# Swaps in a nanobody against an HxlR family regulator

The target is an HxlR family transcriptional regulator from Pseudomonadota.

Target sequence: MEMPLRPTVLPDCTGVGDVLSRIGDKWSVQIIVVLHDSAQRFNGVKRGVPGISQQMLTRTLRNLERDGLVDRTVRASKPPQVEYVLTPLGRSLAGPVRALAAWAIEHRAAICDSRTTFDASEDENAHR

Starting nanobody binder, numbered sequentially rather than by an antibody scheme: EVQLVESGGGLVQAGGSLRLSCVASGILISEYLMAWYRQPPGNERDWVATIYRDKTYYADSVKGRFTVSRDNAKNTLYLQMNSLEPEDTATYYCWDDFLEIWGQGTLVTVSS

Predicted starting complex, target first:
């Protein structure tokens, strides 16, 4: 009577794939890395993520906030200022994220070489 | 693209009142920390008042006399200034914490 699989489906939180999509987003990854070092104001994050637009940063920070990875706090200062910080959940993700980034940096050249070889092979096959 | 435009400055007698307005475009002031600063003639810009969500903050020199508020439907920030003193003479600026953008300023002169 046991059906082979019962999918674990939750509304809006449908499993590991959604989380992995967030982690695989290059903007989210870079923002998490920037905020791991310290709390930052919006423009501080923008300077730390080369090439990101204001609109993209705004959207990505909202998504990270919605996922509980980033929070906005009012810094107790005079005058008050708003800063972005990693939550405890967001900080727990920073380690895995940094490990993946380090792997990518270490192996980038080998991956590029493989792509060049593959693309050259594809071009010769296409001329057949 | 984002603009802050102040208005409502002018000449007023000591003890008088004035209300400044700052109309924002390109951002929603309801989402962000907004502030008023002032620059007295020949001096640096000084923080005056801040509003963020349901909280307001004031510099000691204006506490009890000035009130910051906003109208989210009009996307407008206000500064109500009561019991004005000659030392309140300054150019008043609206400031957006999110993008760190200034308005052009509006001059307030308090005569004795």
């Amino acid at each position: 009577m046991e059906m082979p699989l019962r999918p674990t489906v939750l509304p809006d939180c449908t499993g590991v794939g959604d989380v992995l999509s967030r982690i695989g987003d290059k903007w989210s990854v870079q923002i998490i890395v920037v905020l791991h070092d310290s709390a930052q104001r919006f423009n501080g994050v923008k300077r730390g993520v080369p090439g990101i637009s204001q609109q993209m940063l705004t959207r990505t920070l909202r998504n990270l906030e919605r996922d509980g990875l980033v929070d906005r706090t009012v810094r107790a200062s005079k005058p008050p200022q708003v800063e972005y910080v990693l939550t405890p959940l967001g900080r727990s993700l920073a380690g895995p994220v940094r490990a993946l980034a380090a792997w990518a940096i270490e192996h980038r050249a080998a991956i590029c070489d493989s792509r060049t070889t593959f693309d050259a092979s594809e071009d010769e096959n296409a001329h057949r | 693209e984002v603009q802050l435009v102040e208005s409502g400055g002018g000449l007023v007698q000591a003890g008088g009142s004035l209300r400044l307005s700052c109309v924002a475009s390109g951002i929603l002031i309801s989402e962000y920390l907004m502030a008023w600063y002032r620059q007295p003639p020949g001096n640096e810009r000084d923080w005056v008042a801040t509003i963020y969500r349901d909280k307001t903050y004031y510099a000691d020199s204006v506490k009890g006399r000035f009130t910051v508020s906003r109208d989210n439907a009009k996307n407008t920030l206000y500064l109500q200034m009561n019991s004005l003193e000659p030392e309140d003479t300054a150019t008043y600026y609206c400031w957006d914490d999110f993008l760190e953008i200034w308005g052009q300023g509006t001059l307030v002169t308090v005569s004795s």

Every structure and binding outcome here is a computed prediction, with nothing measured in an assay.

## CDR3 and its neighbours

Trial 1 makes two swaps in the binder, Tyr52 to Trp and Phe98 to Glu. The predicted outcome is an improvement in binding. In CDR2, Tyr52 lies against target Val74 and Val82, whereas Trp lies against Arg72 and Val74. In CDR3, Glu98 keeps the phenylalanine's contact with target Phe42 and adds packing on Val82, a salt bridge to Arg72 and a hydrogen bond to Tyr84. Binder Arg53 also pairs with target Glu65. An acid plausibly suits this partly polar site, but neither swap is isolated. Both carry forward in the incumbent, the best design so far.

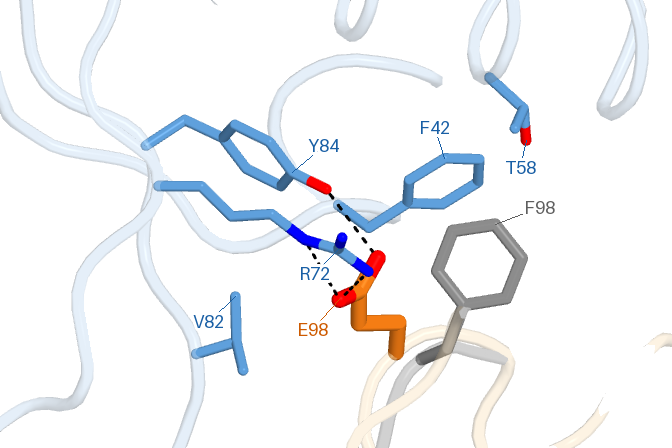
Phe98 to Glu, with the old side chain gray, the new one orange, and target Phe42, Thr58, Arg72, Val82 and Tyr84 blue. Only one of the repeated predictions is pictured each time, with dashes for its possible hydrogen bonds; the discussion ignores those that don't recur across predictions.

Trial 2 swaps Leu99 to Asn, which is predicted to weaken binding. Leucine rests on target Phe42 and Gln54. Asparagine stays against Gln54 and hydrogen-bonds to it, but leaves Phe42. The new bond probably cannot repay the lost hydrophobic contact, and Leu99 stays.

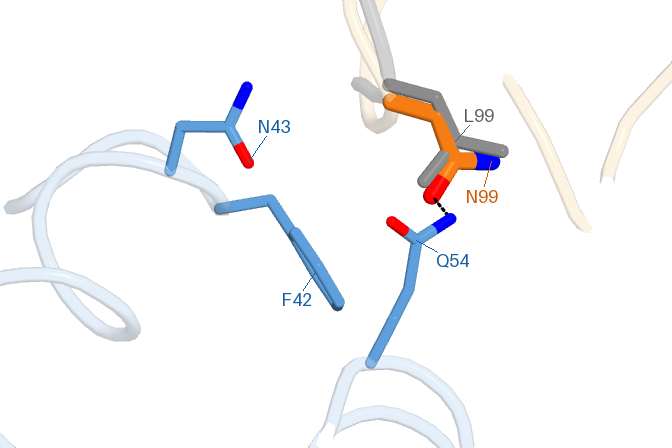
Leu99 to Asn, beside target Phe42, Asn43 and Gln54.

Trial 3 combines Leu33 to Asp with Glu98 to Asp, for a predicted loss of affinity. Leu33, in CDR1, covers target Val74, Pro80, Gln81 and Val82; aspartate keeps only Val82 while forming a salt bridge to Arg72. The shorter Asp98 still reaches target Phe42 and Arg72, but not Val82 or Tyr84. Hydrogen bonds from binder Glu31 and Asp97 also disappear. Either swap could be responsible, and both are dropped.

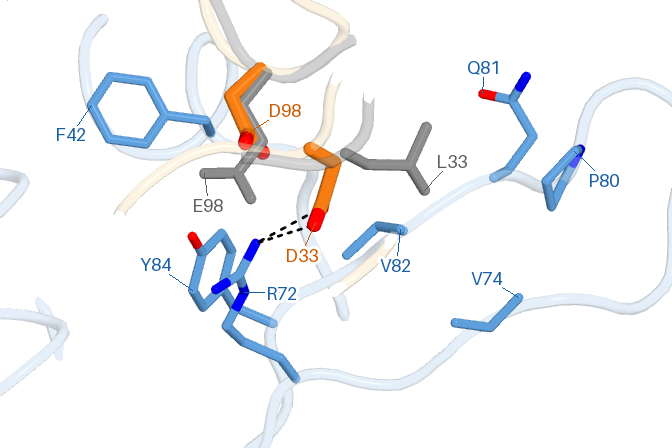
Leu33 to Asp and Glu98 to Asp, among target Phe42, Arg72, Val74, Pro80, Gln81, Val82 and Tyr84.

## Around target Arg72

When trial 4 swaps Arg53 to Asp in CDR2, predicted binding stays about where it was. Arginine forms a salt bridge with target Glu65 but also sits near the like charge of Arg72. Aspartate makes no lasting contact. Attraction and repulsion may roughly cancel, so that losing both costs little. The incumbent stands.

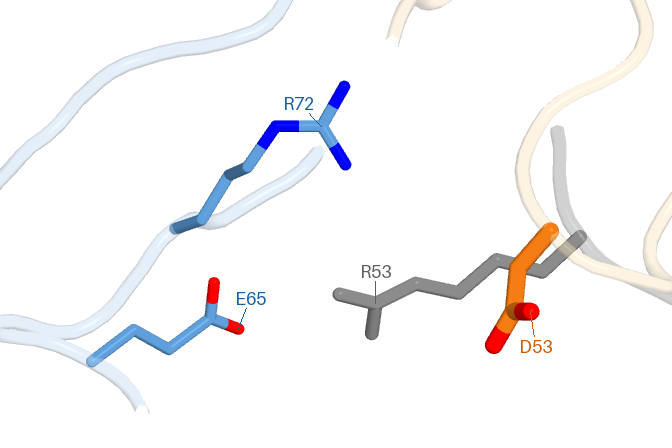
Arg53 to Asp, near target Glu65 and Arg72.

In trial 5, the Tyr32 to His form is predicted to grip the target more tightly. This CDR1 tyrosine only grazes target Thr58 and Arg72, and histidine has no stable contact at all. Binder Trp52 gains packing on target Val82, so the effect may be indirect, though the contacts do not really explain it. His32 joins the incumbent.

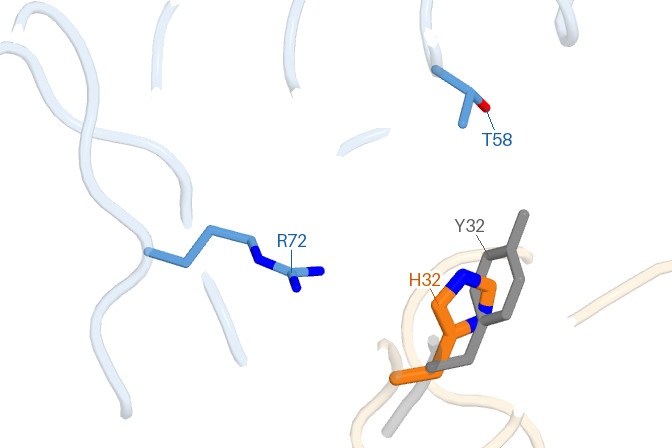
Tyr32 to His, near target Thr58 and Arg72.

## The target's Arg41 and Pro80 loops

Trial 6 pairs Arg53 to His with Asp97 to Asn, which, per the model, probably impairs recognition severely. His53 gives up the bridge to target Glu65. Asn97, in CDR3, preserves the backbone-mediated hydrogen bonds with target Arg41 and Val82 and adds a bond to Gln81, but a neutral amide cannot keep the salt bridge to Arg41. Since trial 4 tolerates losing Arg53, suspicion falls on the missing charge at 97, without proof. Neither swap is kept.

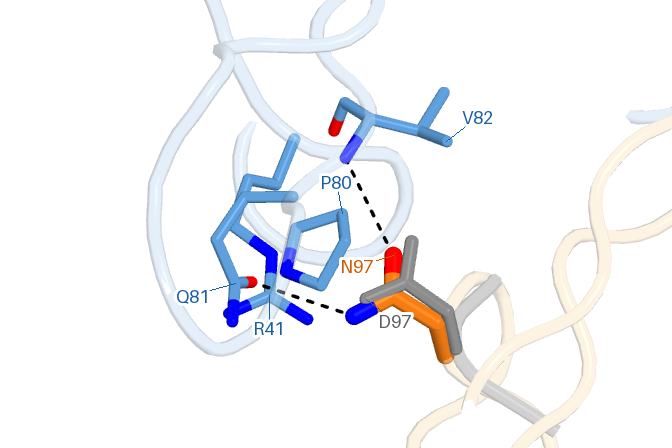
Asp97 to Asn, with target Arg41, Pro80, Gln81 and Val82.

Trial 7 changes Tyr57 to Pro in CDR2, and the computed outcome is a decline in binding. Both residues touch target Pro80, but the surrounding packing shifts: binder Leu33 trades target Gln81 for Val74, and binder Trp52 loses Val82, among other changes. Proline offers less surface than an aromatic ring and constrains the backbone, either of which might hurt. Tyr57 stays.

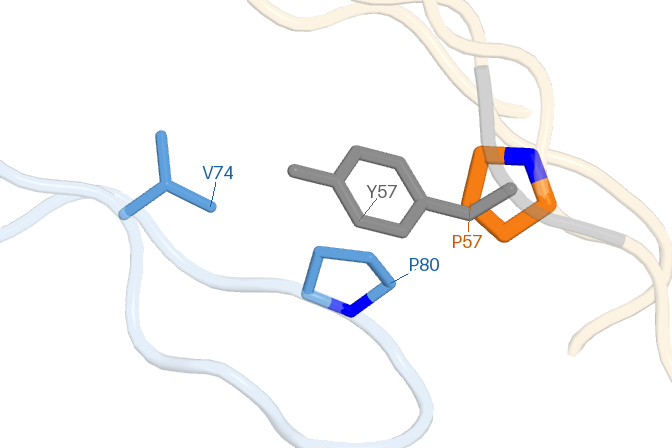
Tyr57 to Pro, beside target Val74 and Pro80.

## CDR2 and the patch at target Phe42

Trial 8 swaps Trp52 to Tyr and Leu99 to Glu, which is predicted to weaken binding greatly. The model cannot place this variant with confidence, so there are no new contacts to read. In the incumbent, Trp52 spans target Arg72, Val74 and Val82, and Leu99 meets Phe42 and Gln54. The starting design docks with Tyr52, making a charge beside Phe42 the likelier culprit, though the effects are not separated. Both swaps are discarded.

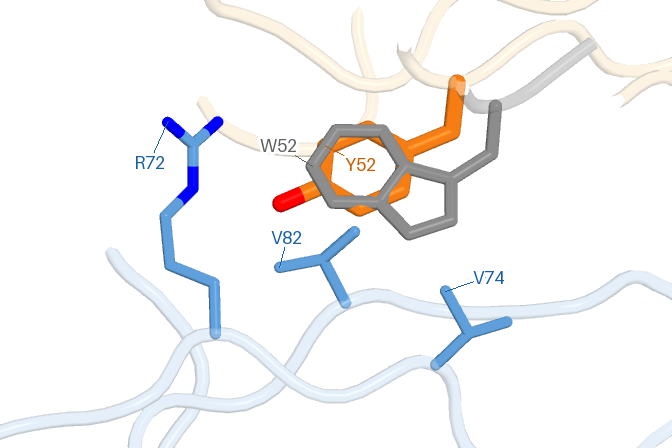
Trp52 to Tyr, with target Arg72, Val74 and Val82.

Trial 9, Leu99 to Phe, gives a predicted gain in affinity. The partners remain target Phe42 and Gln54, while binder Tyr37, in the framework, gains contact with target Pro79. A broader, aromatic side chain probably covers the Phe42 patch more fully than leucine does. Phe99 enters the incumbent.

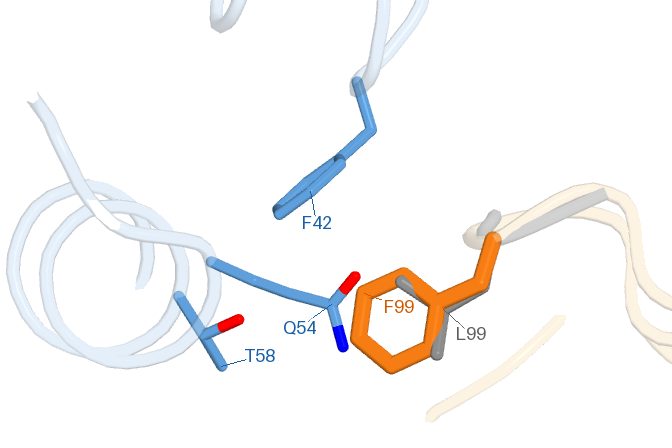
Leu99 to Phe, beside target Phe42, Gln54 and Thr58.

With Thr56 to Leu and Tyr57 to Phe in trial 10, modelled binding is essentially unchanged. Position 56 has no persistent target contact with either side chain, and Phe57 lies on target Pro80 as tyrosine does. Taken with trial 7, this suggests that the ring is useful and its hydroxyl dispensable. The incumbent is retained.

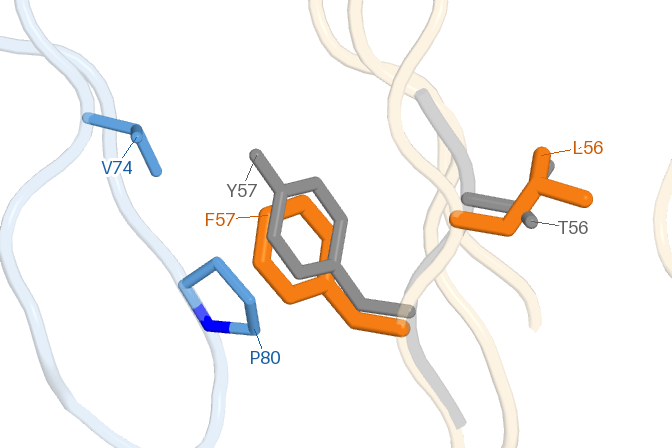
Thr56 to Leu and Tyr57 to Phe, with target Val74 and Pro80.

In trial 11, the Glu98 to Trp form is expected to grip the target far less tightly. In the current incumbent, Glu98 packs against target Phe42 and Tyr84 and hydrogen-bonds to Tyr84. Tryptophan does the same, so the contacts do not account for the drop. Its bulk may fit poorly, or the negative charge may matter near target Arg72 even without a steady salt bridge. Glu98 stays.

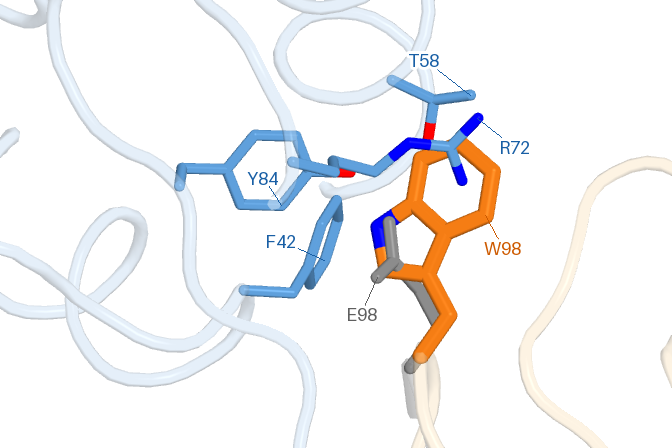
Glu98 to Trp, among target Phe42, Thr58, Arg72 and Tyr84.

## CDR1 and CDR3 contacts

Trial 12 swaps Leu33 to Met, which the model suggests leaves recognition intact. Methionine keeps leucine's contacts with target Pro80, Gln81 and Val82 and extends to Val74. Meanwhile, binder Tyr37 loses target Pro79, and binder Asp97 loses its bond to the target's Val82 backbone. Either hydrophobic side chain seems to serve, and Leu33 remains.

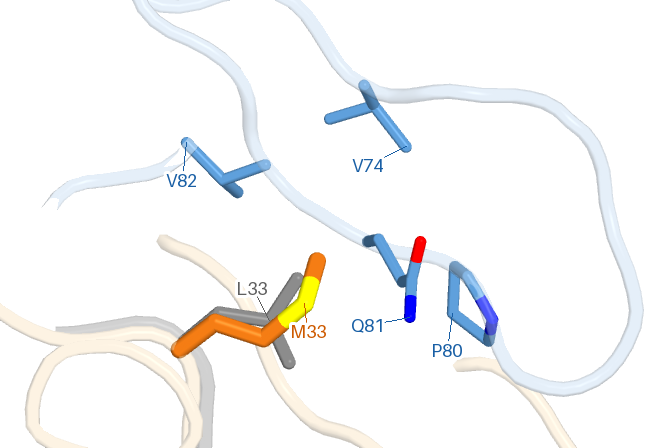
Leu33 to Met, against target Val74, Pro80, Gln81 and Val82.

Trial 13 changes Phe99 to Gly, and the predicted outcome is a steep decline in binding. The packing against target Phe42 and Gln54 vanishes, leaving only a faint touch on Asn43. Glycine has no side chain to cover the patch and may also loosen CDR3. The swap is dropped.

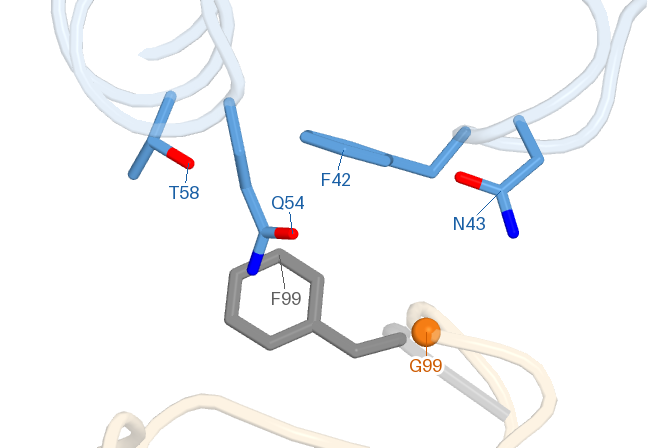
Phe99 to Gly, with target Phe42, Asn43, Gln54 and Thr58.

Trial 14 swaps Glu31 to Gln in CDR1, leaving predicted binding much as it is. The salt bridge to target Arg62 becomes a hydrogen bond, and the backbone hydrogen bond with target Arg72 persists. A neutral polar partner appears sufficient for Arg62. With no clear gain, Glu31 stays.

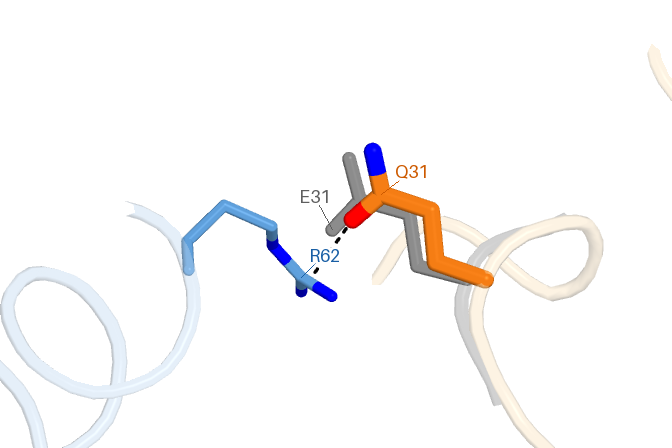
Glu31 to Gln, beside target Arg62.

Trial 15 combines Asp97 to Ile with Phe99 to Met, for a large predicted loss of affinity. No reliable bound arrangement emerges. Isoleucine cannot reproduce aspartate's salt bridge to target Arg41, and methionine, though hydrophobic, offers no ring to target Phe42. The result echoes trial 6, which also removes the charge at 97, but again a second swap clouds the cause. Neither carries forward.

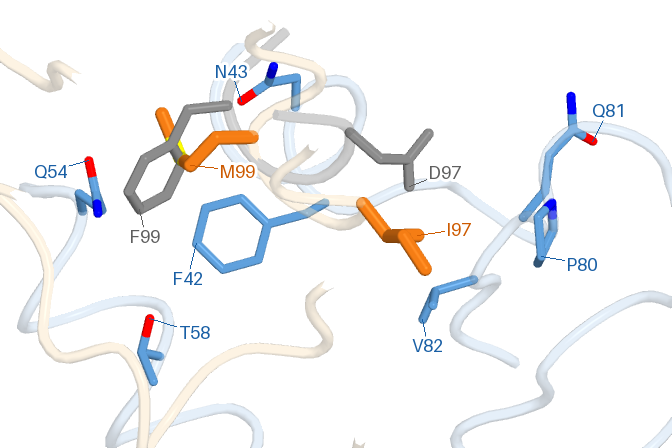
Asp97 to Ile and Phe99 to Met, among target Phe42, Asn43, Gln54, Thr58, Pro80, Gln81 and Val82.

## The target's Glu65 and Phe42 helices

When trial 16 swaps Arg53 to Asn, computed binding holds about level. Asparagine loses both the bridge to target Glu65 and the close approach to Arg72. Elsewhere, binder Glu98 gains a salt bridge to target Arg72, while binder Glu100 loses its own to target Arg41. As in trial 4, arginine seems to bring little net benefit. The incumbent stands.

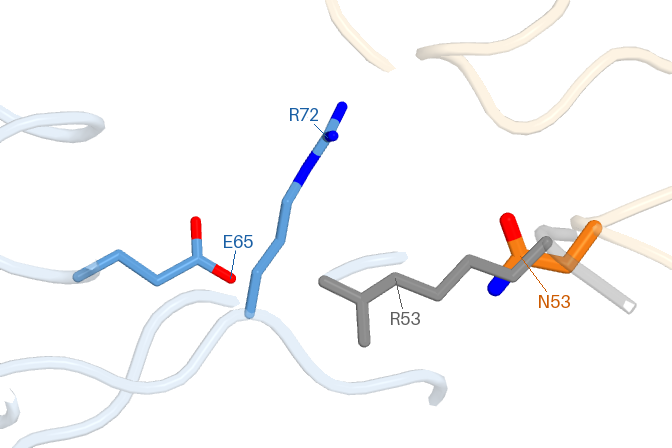
Arg53 to Asn, near target Glu65 and Arg72.

In trial 17, the Phe99 to Gln form is predicted to hold the target less tightly. Glutamine merely brushes target Phe42, Asn43 and Gln54, where phenylalanine sits firmly on Phe42 and Gln54. Binder Glu98 gains a salt bridge to target Arg72, but this apparently cannot offset the lost nonpolar surface. Phe99 stays.

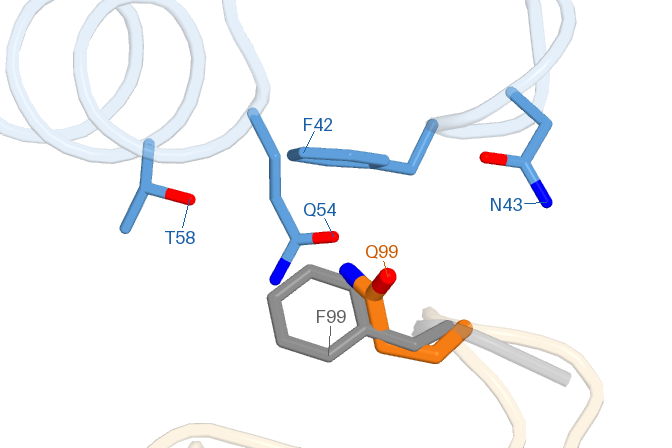
Phe99 to Gln, with target Phe42, Asn43, Gln54 and Thr58.

Trial 18 swaps Phe99 to Ser, which, per the model, probably impairs recognition sharply. Serine skims target Asn43 and Gln54 and misses Phe42, and binder Glu98 stops packing on target Tyr84. Like glycine, serine fares worse than glutamine, suggesting that size matters here alongside hydrophobicity. The swap is discarded.

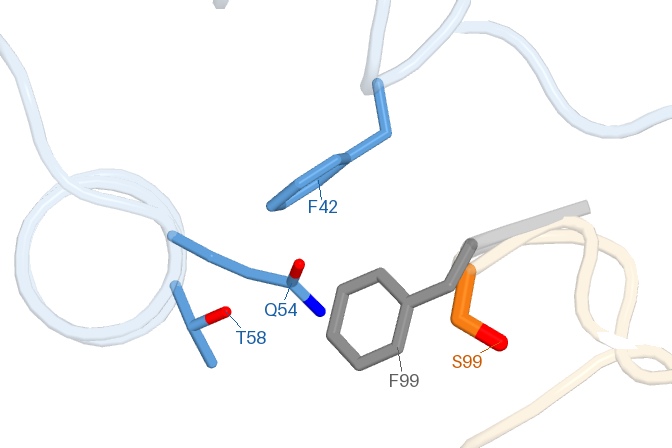
Phe99 to Ser, with target Phe42, Gln54 and Thr58.

## The whole interface

The best design overall comes from trial 9 and carries Tyr32 to His, Tyr52 to Trp, Phe98 to Glu and Leu99 to Phe. It is predicted to bind far better than the starting design, with a confidently modelled interface.

Final sequence: EVQLVESGGGLVQAGGSLRLSCVASGILISEHLMAWYRQPPGNERDWVATIWRDKTYYADSVKGRFTVSRDNAKNTLYLQMNSLEPEDTATYYCWDDEFEIWGQGTLVTVSS

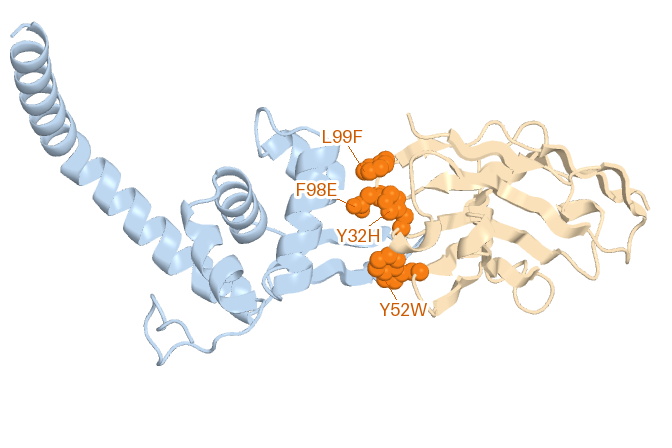
The final complex, with the target pale blue, the binder pale orange and side chains that differ from the start as orange spheres.

The predictions favor a CDR3 that sets acidic residues beside a large hydrophobic one. Binder position 99 gives the clearest lesson: against target Phe42 and Gln54, phenylalanine does best and leucine serves, while polar or tiny residues should be avoided. At 98, they favor glutamate, bonded to target Tyr84, over bulky tryptophan. They also support keeping Asp97 paired with target Arg41, although that evidence comes only from combined swaps.

Across the target's Val74, Pro80 and Val82 surface, the predictions favor nonpolar cover: leucine or methionine at binder 33, an aromatic ring rather than proline at 57, and tentatively tryptophan at 52, which is never tested alone. Binder Trp47, Thr50 and Glu100 also contact the target but go untested. Histidine is preferred to tyrosine at 32, for unclear reasons. Positions 31, 53 and 56 look more forgiving, and the salt bridges to target Arg62 and Glu65 can each be given up at little predicted cost.